User: The target is an arsenate reductase from Aphanomyces, possibly just one domain of it, and the binder is an antibody Fv. Where do they meet?

Target: MPTATVYLNFGCGTCRKAHDLLTAYMADPTNPKLDLTIVEYVKTKLDVATIKSLLSLLFPEDPSPSPLLMMRTTSEEFRTLKLDALDPVADREALIEAMSVEPLLIARPIFVKDGRAIIARPHDRLYELLKADYTRDEPHPVDDYC

Starting Fv: VH: EVKLHQSGAELVNPGASVKISCKAPGYPYNYYFEEWVKQRPGHGLEWIGEILRIVNFKNYNEKFKDKATFTADTSSNTAYMQLSSLTSDDSAVYYCAKHKLRYWGQGTTVTVSS VL: DIELTQSPSSMYASLGERVTITCKASQDFEELLNWFQQKPGKSPKTLIYHADKLLDGVPSRFSGSGSGQDYSLIISSLEFEDMGIYYCLQFSVVPLTFGGGTKLELK

Here is the predicted structure of the unmutated complex.
Amino acid sequence: MPTATVYLNFGCGTCRKAHDLLTAYMADPTNPKLDLTIVEYVKTKLDVATIKSLLSLLFPEDPSPSPLLMMRTTSEEFRTLKLDALDPVADREALIEAMSVEPLLIARPIFVKDGRAIIARPHDRLYELLKADYTRDEPHPVDDYC
Amino acid sequence: EVKLHQSGAELVNPGASVKISCKAPGYPYNYYFEEWVKQRPGHGLEWIGEILRIVNFKNYNEKFKDKATFTADTSSNTAYMQLSSLTSDDSAVYYCAKHKLRYWGQGTTVTVSS
Amino acid sequence: DIELTQSPSSMYASLGERVTITCKASQDFEELLNWFQQKPGKSPKTLIYHADKLLDGVPSRFSGSGSGQDYSLIISSLEFEDMGIYYCLQFSVVPLTFGGGTKLELK
Repeated sequence: MPTATVYLNFGCGTCRKAHDLLTAYMADPTNPKLDLTIVEYVKTKLDVATIKSLLSLLFPEDPSPSPLLMMRTTSEEFRTLKLDALDPVADREALIEAMSVEPLLIARPIFVKDGRAIIARPHDRLYELLKADYTRDEPHPVDDYC
Repeated sequence: EVKLHQSGAELVNPGASVKISCKAPGYPYNYYFEEWVKQRPGHGLEWIGEILRIVNFKNYNEKFKDKATFTADTSSNTAYMQLSSLTSDDSAVYYCAKHKLRYWGQGTTVTVSS
Repeated sequence: DIELTQSPSSMYASLGERVTITCKASQDFEELLNWFQQKPGKSPKTLIYHADKLLDGVPSRFSGSGSGQDYSLIISSLEFEDMGIYYCLQFSVVPLTFGGGTKLELK
């Protein structure tokens, strides 16, 4: 049974849609059974090591991806902590530490399967890891507020 | 076919508590929320709240947060709703539902004696 | 909260008649709307999920449509077994909410 992990916040509409898509996928008997781990990361928080691991899985072609690529840079939390004033290269570790302390800064949902990760915004990006030949060709309405 | 089995009807005194069970199938429905719904004549259908057993996530309608308590037994695929401090307003049929309210239990009638 | 207003609240229809029941939302949501039927003394039976998708085992005379704030349940040719109360429900936004119901009776 293949394994996967989804990091989500059930208070977020995009996360609820991602959960609905994943459970619908699992309910289809033509699909392989999936051993899914659901992580409510706002409740549990993520440590620095996990955040660094996710960042590298999300952007495997980049040897040093910016932490900003996995952050909600338009969020109130980002502005309140004044993270836009930080240098993403010089202050890389400060940005990662901020995510470990304030999990609402982390872009969600994050889906991990087969050594790959994606930020499922919009939620149908989950098919990039669930379907072998999935291609997202059309603009999709995206709820960036959560 | 998805079948949800609820515990039987309850006749209870005011001020007491009652605990309703809902047994559901395993995989993949253990990844779905159990939804709980109240139905009374003249008051329509009301969503009480939901539980996701595998991570112990609970979300209550604010109207019911002091009335209902969700628990679960993951090993038996059973969710529970306890209703406390019963009054005549709690006399209703209570449903559990699964798969985004596609599949419904048979209902549990709770009657609070006058 | 999203309020769902069903119309009509009750109706009479003849066998073979096309029946349309509507559900209007107080705000836009993302088509996560189900239709279910309830007969007296019975538990609900879901007919349509995600606004327009027919649940397996439901007769093809049932269909759903709509987007934004306006949704409809359609019975293309009414049969005797279709008597009962029809409800819409949304599950896009917490708290989940229900329409007030439409009672369908044979003329």

Expert: The site centres on a helical stretch of the target bearing Arg16, Lys17, His19, Asp20, Thr23 and Met26, flanked by loop residue Phe10 and strand residues Leu36, Ile38 and Glu40. The heavy chain supplies most of the starting contacts. Numbering is sequential along each chain, not by an antibody scheme. Every structure and outcome here is computed, and no binding has been measured.

User: What does light F91G do?

Expert: It gives a better predicted binder, which becomes the current lead. Neither the phenylalanine nor the glycine at this CDR-L3 position keeps a lasting contact with the target, so contacts do not explain the gain. Removing the ring may give neighbouring loops room to settle.

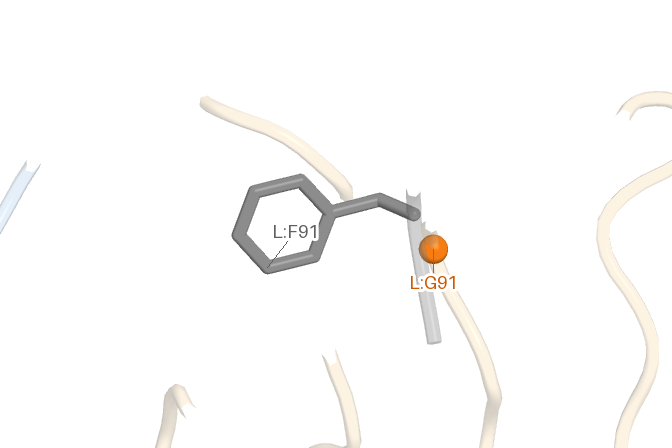
Light F91G, with the old side chain gray and the new residue orange; target residues, blue in close-ups, are too distant to appear here. Only one of the repeated predictions is pictured each time, with dashes for its possible hydrogen bonds; only those that persist from model to model count as bonds in the text.

User: What about heavy Y27I/P28N/F57Y?

Expert: Predicted affinity decreases sharply, and the current lead stays. In the lead's CDR-H1, heavy Tyr27 rests against target Met26 and Lys33 and hydrogen-bonds to the Leu34 backbone, while heavy Pro28 touches target Met26 and Ala27. Heavy Phe57, in CDR-H2, lies against target Phe10 and Glu40. The variant cannot be placed reliably, so its contacts are unknown and no single replacement can be blamed.

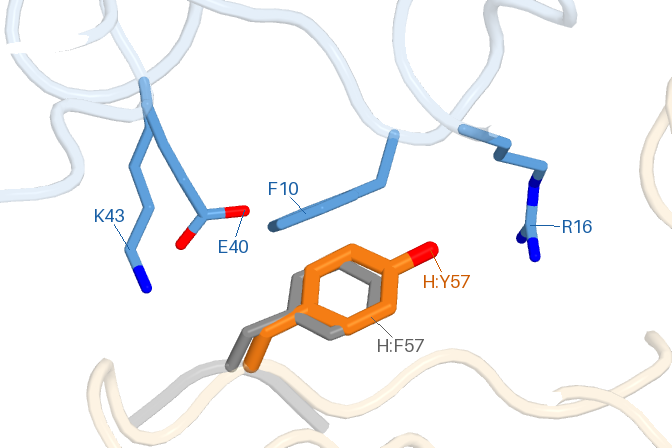
Heavy F57Y beside target Phe10, Arg16, Glu40 and Lys43.

User: And heavy Y31F alone?

Expert: It is predicted to be very damaging and is dropped. Heavy Tyr31, in CDR-H1, nestles against target Met26 and Leu36 and hydrogen-bonds to the Leu36 backbone. Phenylalanine keeps that packing and the main-chain bond to target His19, and also reaches Ile38, but lacks the hydroxyl for bonding to Leu36. That bond may matter in this particular lead, though its worth could depend on the surrounding interface.

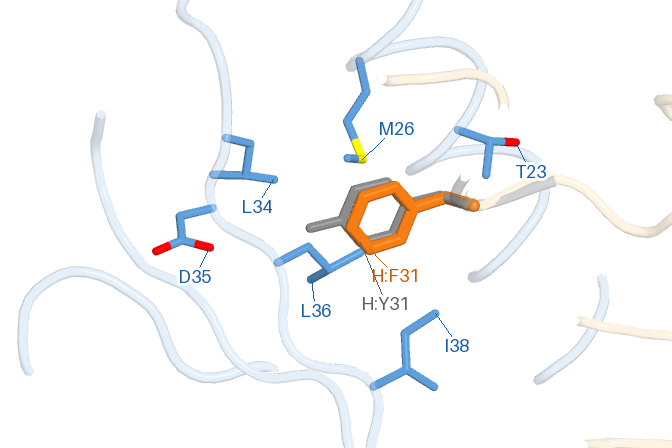
Heavy Y31F among target Thr23, Met26, Leu36 and Ile38.

User: How does heavy P28W fare?

Expert: It comes out far behind the current lead in the prediction. Proline sits compactly against target Met26 and Ala27, whereas the tryptophan variant has no dependable docked arrangement. Perhaps the large indole is hard to fit there.

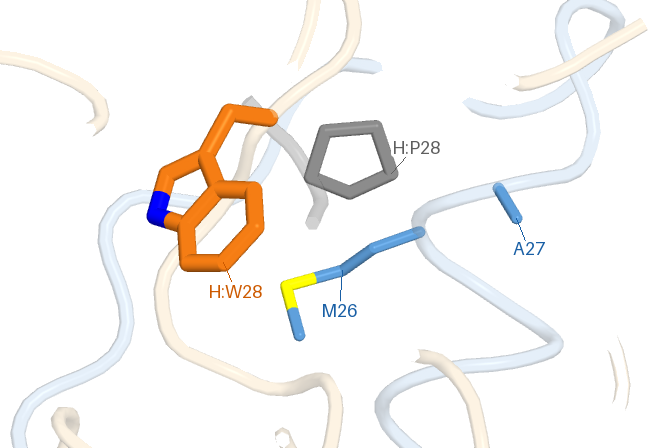
Heavy P28W near target Met26 and Ala27, with the variant overlaid on the earlier pose.

User: What happens with heavy P28L and light E30N/S92N?

Expert: This is a much poorer predicted binder, so the current lead stands. The replacements alter the proline beside target Met26 and Ala27 and remove the charge that lets light Glu30, in CDR-L1, form a salt bridge with target Lys17. Light Ser92, in CDR-L3, has no stable contact to lose. The new placement is too uncertain to reveal a cause.

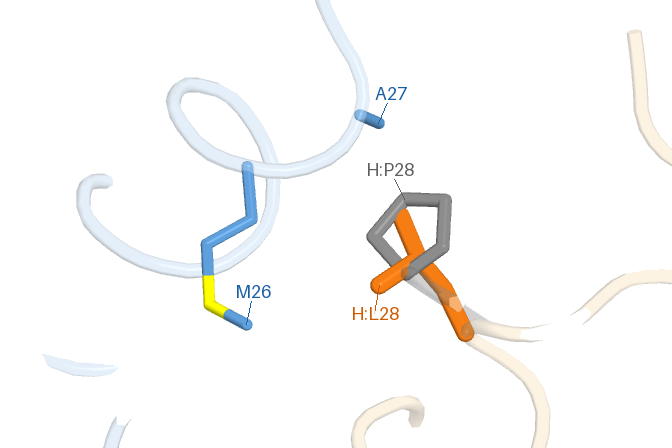
Heavy P28L next to target Met26 and Ala27.

User: And heavy P28L/K100Y with light E30N?

Expert: Predicted affinity increases, and this variant becomes the current lead. In CDR-H3, heavy Lys100 gives up a salt bridge with target Asp20, while the tyrosine lies across target Arg16, His19 and Asp20 and hydrogen-bonds to His19. A broad ring with a polar tip plausibly suits that polar helix face. Light Asn30 trades the salt bridge for hydrogen bonds to target Thr14 and Lys17 and packing against Lys17 and Tyr145. Heavy Leu28 still touches target Met26 and Ala27.

The binder also shifts. Heavy Tyr27 loses its contacts, while heavy Tyr31 reaches target Ile38, heavy Arg102 pairs with target Asp20, and light Asp28 hydrogen-bonds to target Tyr145. Since the previous variant shares the other two replacements, heavy Tyr100 is a tempting explanation, but the variants also differ at light position 92, so its effect is not isolated.

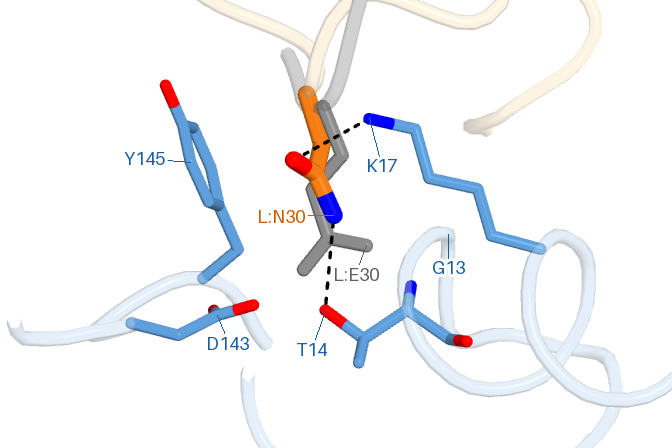
Light E30N near target Gly13, Thr14, Lys17 and Tyr145, with the old binder overlaid on the new pose.

User: What comes of heavy E34I/V55I with light S92N?

Expert: The predicted effect is positive, and all three replacements join the current lead. Light Ser92 only grazes the target around Gly13, whereas the longer asparagine hydrogen-bonds to that residue's backbone. Heavy Ile55, in CDR-H2, keeps valine's hydrophobic contact with target Ile38, and heavy position 34 has no persistent target contact either way. Elsewhere, heavy His99 gains a hydrogen bond to target Asp20, and light Asn30 loses its bond to target Thr14. The credit belongs to the group.

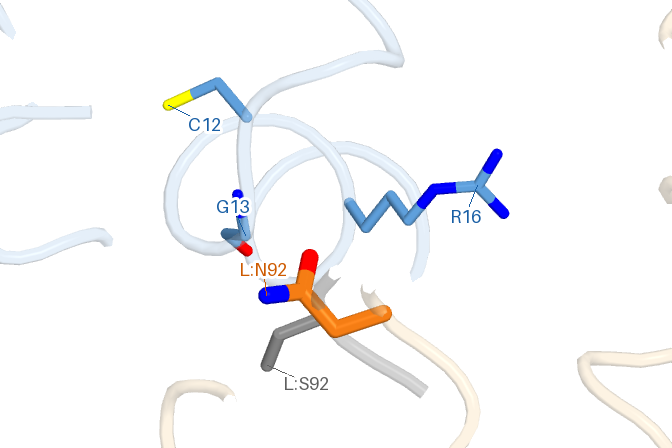
Light S92N beside target Cys12, Gly13 and Arg16.

User: How about heavy Y32H/E50I/F57L?

Expert: The predicted effect is strongly negative, leaving the current lead in place. There, heavy Tyr32 leans on target Thr23, heavy Glu50 forms a salt bridge with target Arg16, and heavy Phe57 covers target Phe10, Glu40 and Lys43. No trustworthy arrangement emerges for the variant, but losing the charge pair and some aromatic surface could both contribute.

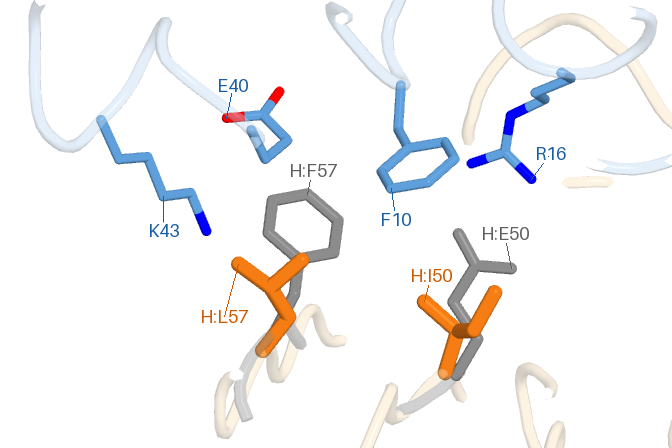
Heavy E50I/F57L near target Phe10, Arg16, Glu40 and Lys43, superimposed on the earlier pose.

User: What does heavy Y31F/Y100Q/L101F do?

Expert: It comes out behind in the prediction and is not kept. Heavy Phe31 touches target Met26 and Ile38 but loses the bond and packing with Leu36. Heavy Gln100 bonds to the target Arg16 backbone and touches Asp20, yet gives up tyrosine's hold on His19. Heavy position 101 has no regular partner before or after. Light Leu32 gains contact with target Arg16, while light Asn30 stops packing against target Lys17 and light His50 loses its bond to target Asp20. Either missing tyrosine might contribute.

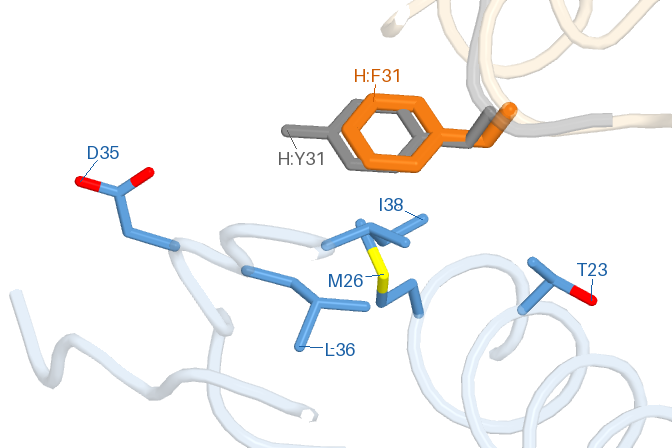
Heavy Y31F with target Thr23, Met26, Leu36 and Ile38.

User: And heavy L52W/K58Y with light N30K?

Expert: Predicted affinity decreases steeply, so the current lead is unchanged. Heavy Leu52 sits against target Phe10, heavy Lys58 merely brushes target Lys43, and light Asn30 touches target Gly13 and hydrogen-bonds to Lys17. Tryptophan might crowd Phe10, and a new lysine might repel Lys17, but without a reliable placement both are guesses.

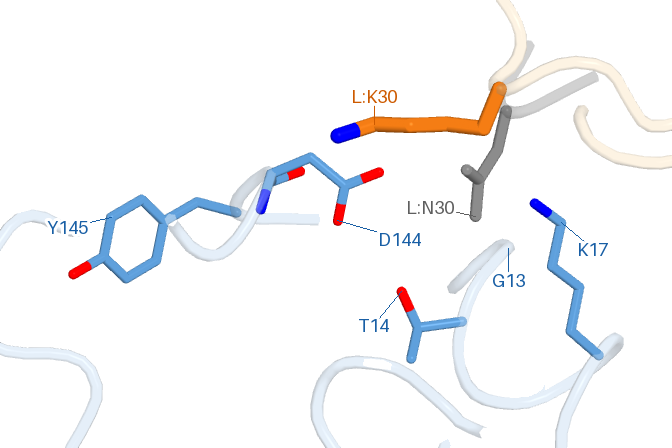
Light N30K near target Gly13, Thr14 and Lys17, with the variant set onto the earlier pose.

User: What about heavy L28Y/I55L with light N30Y?

Expert: It is a poorer predicted binder and is set aside. Heavy Tyr28 keeps the contact with target Met26 and Ala27 and adds a bond to the Met26 backbone, while heavy Leu55 still meets target Ile38. Light Tyr30 retains only the main-chain bond to target Lys17, losing asparagine's side-chain bond and packing, although light Leu32 now touches target Gly13. The light-chain losses may outweigh the added bond.

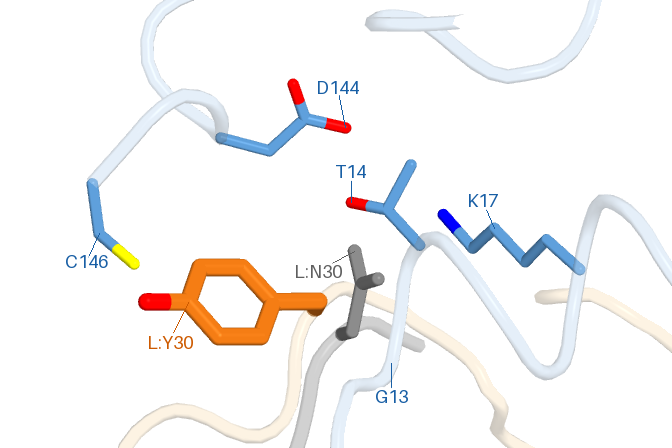
Light N30Y beside target Gly13, Thr14, Lys17, Asp144 and Cys146.

User: How does heavy N30E/Y31F/H99D compare?

Expert: It is predicted to be tolerated, about level with the current lead, which is retained. Heavy position 30 makes no sustained contact in either form. Heavy Phe31 again lacks the bond to target Leu36 and adds contact with Ile38. Heavy Asp99 puts a negative charge near target Asp20 in place of a hydrogen bond. Light Leu32 gains contact with target Gly13, and light Asn30 loses packing against target Lys17. These contacts do not explain the even result, which shows that the heavy Tyr31 hydroxyl is dispensable in some modelled combinations.

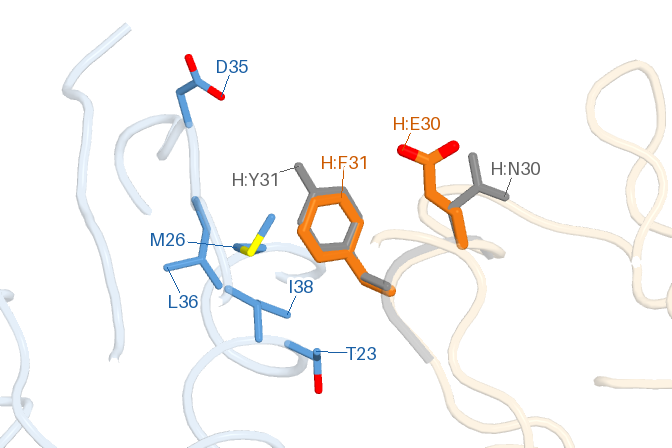
Heavy N30E/Y31F with target Thr23, Met26, Leu36 and Ile38.

User: What happens with heavy F57R/Y100R and light L32W?

Expert: The variant falls far behind in the prediction and is discarded. In the current lead, heavy Phe57 lies by target Phe10, Glu40 and Lys43, heavy Tyr100 spans target Arg16, His19 and Asp20, and light Leu32 touches target Lys17. The new contacts are unresolved. Arginines could be repelled by target Lys43 and Arg16 despite the nearby acids, and tryptophan may be too bulky.

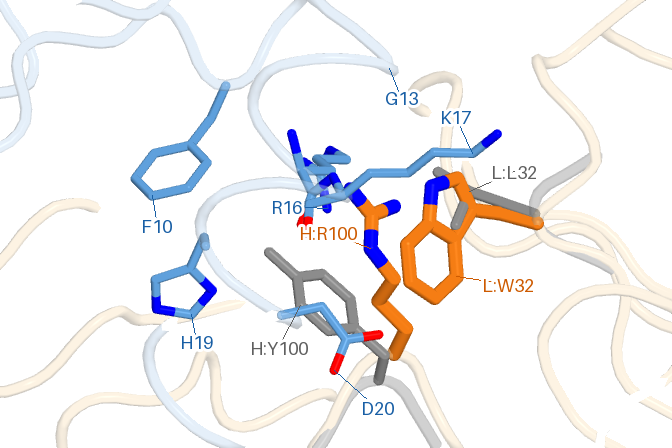
Heavy Y100R and light L32W near target Arg16, Lys17, His19 and Asp20, overlaid on the earlier pose.

User: And heavy Y31N/F33E/Y100F?

Expert: This is predicted to be highly damaging, and the current lead holds. It removes the heavy Tyr31 ring from beside target Met26 and Leu36, puts a charge where heavy Phe33 meets target Phe10, and strips the hydroxyl from heavy Tyr100, which bonds to target His19. Any of these could hurt, but the variant has no credible docking to inspect.

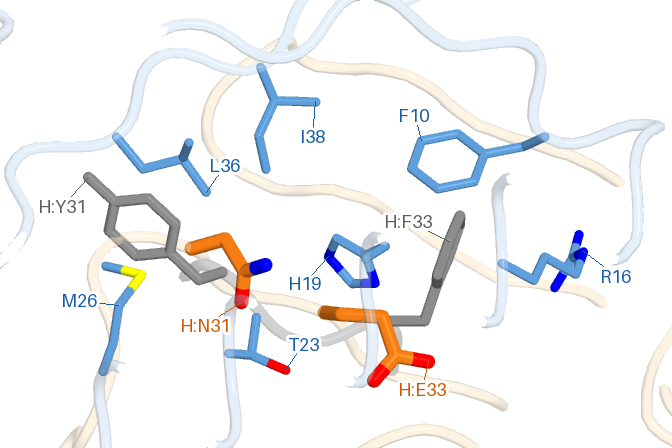
Heavy Y31N/F33E near target Phe10, His19, Met26 and Leu36, superimposed on the earlier pose.

User: Which design is best overall?

Expert: The one carrying heavy P28L/E34I/V55I/K100Y and light E30N/F91G/S92N. It is a far better predicted binder than the starting Fv, and its interface is modelled with confidence.

Final Fv: VH: EVKLHQSGAELVNPGASVKISCKAPGYLYNYYFIEWVKQRPGHGLEWIGEILRIINFKNYNEKFKDKATFTADTSSNTAYMQLSSLTSDDSAVYYCAKHYLRYWGQGTTVTVSS VL: DIELTQSPSSMYASLGERVTITCKASQDFNELLNWFQQKPGKSPKTLIYHADKLLDGVPSRFSGSGSGQDYSLIISSLEFEDMGIYYCLQGNVVPLTFGGGTKLELK

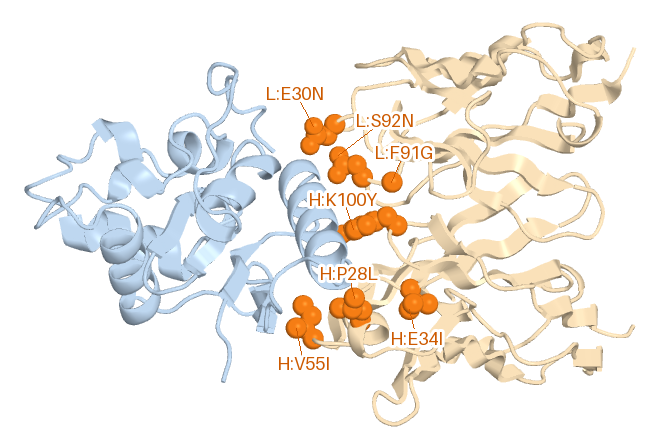
The whole final complex, with the target pale blue, the binder pale orange and side chains that differ from the start as orange spheres.

User: What does this target want from a binder?

Expert: The predictions favor hydrophobic packing beside a polar network, though most positions change only in groups. Heavy Phe33, Leu52 and Phe57 surround target Phe10, heavy Ile55 meets target Ile38, and heavy Leu28 and Tyr32 cover target Met26, Ala27 and Thr23. Tyrosines at heavy 31 and 100 combine packing with hydrogen bonds, to target Leu36 and His19 respectively.

On the polar side, they favor an acid at heavy 50 for target Arg16, heavy His99 and Arg102 with light His50 around target Asp20, and small amides at light 30 and 92 for target Lys17 and the Gly13 backbone.

They disfavor tryptophan at heavy 28 and, depending on context, losing the hydroxyl at heavy 31. They also argue against combinations that put charge or extra bulk around target Phe10, remove the partner of target Arg16, or bring positive side chains close to target Arg16 and Lys17.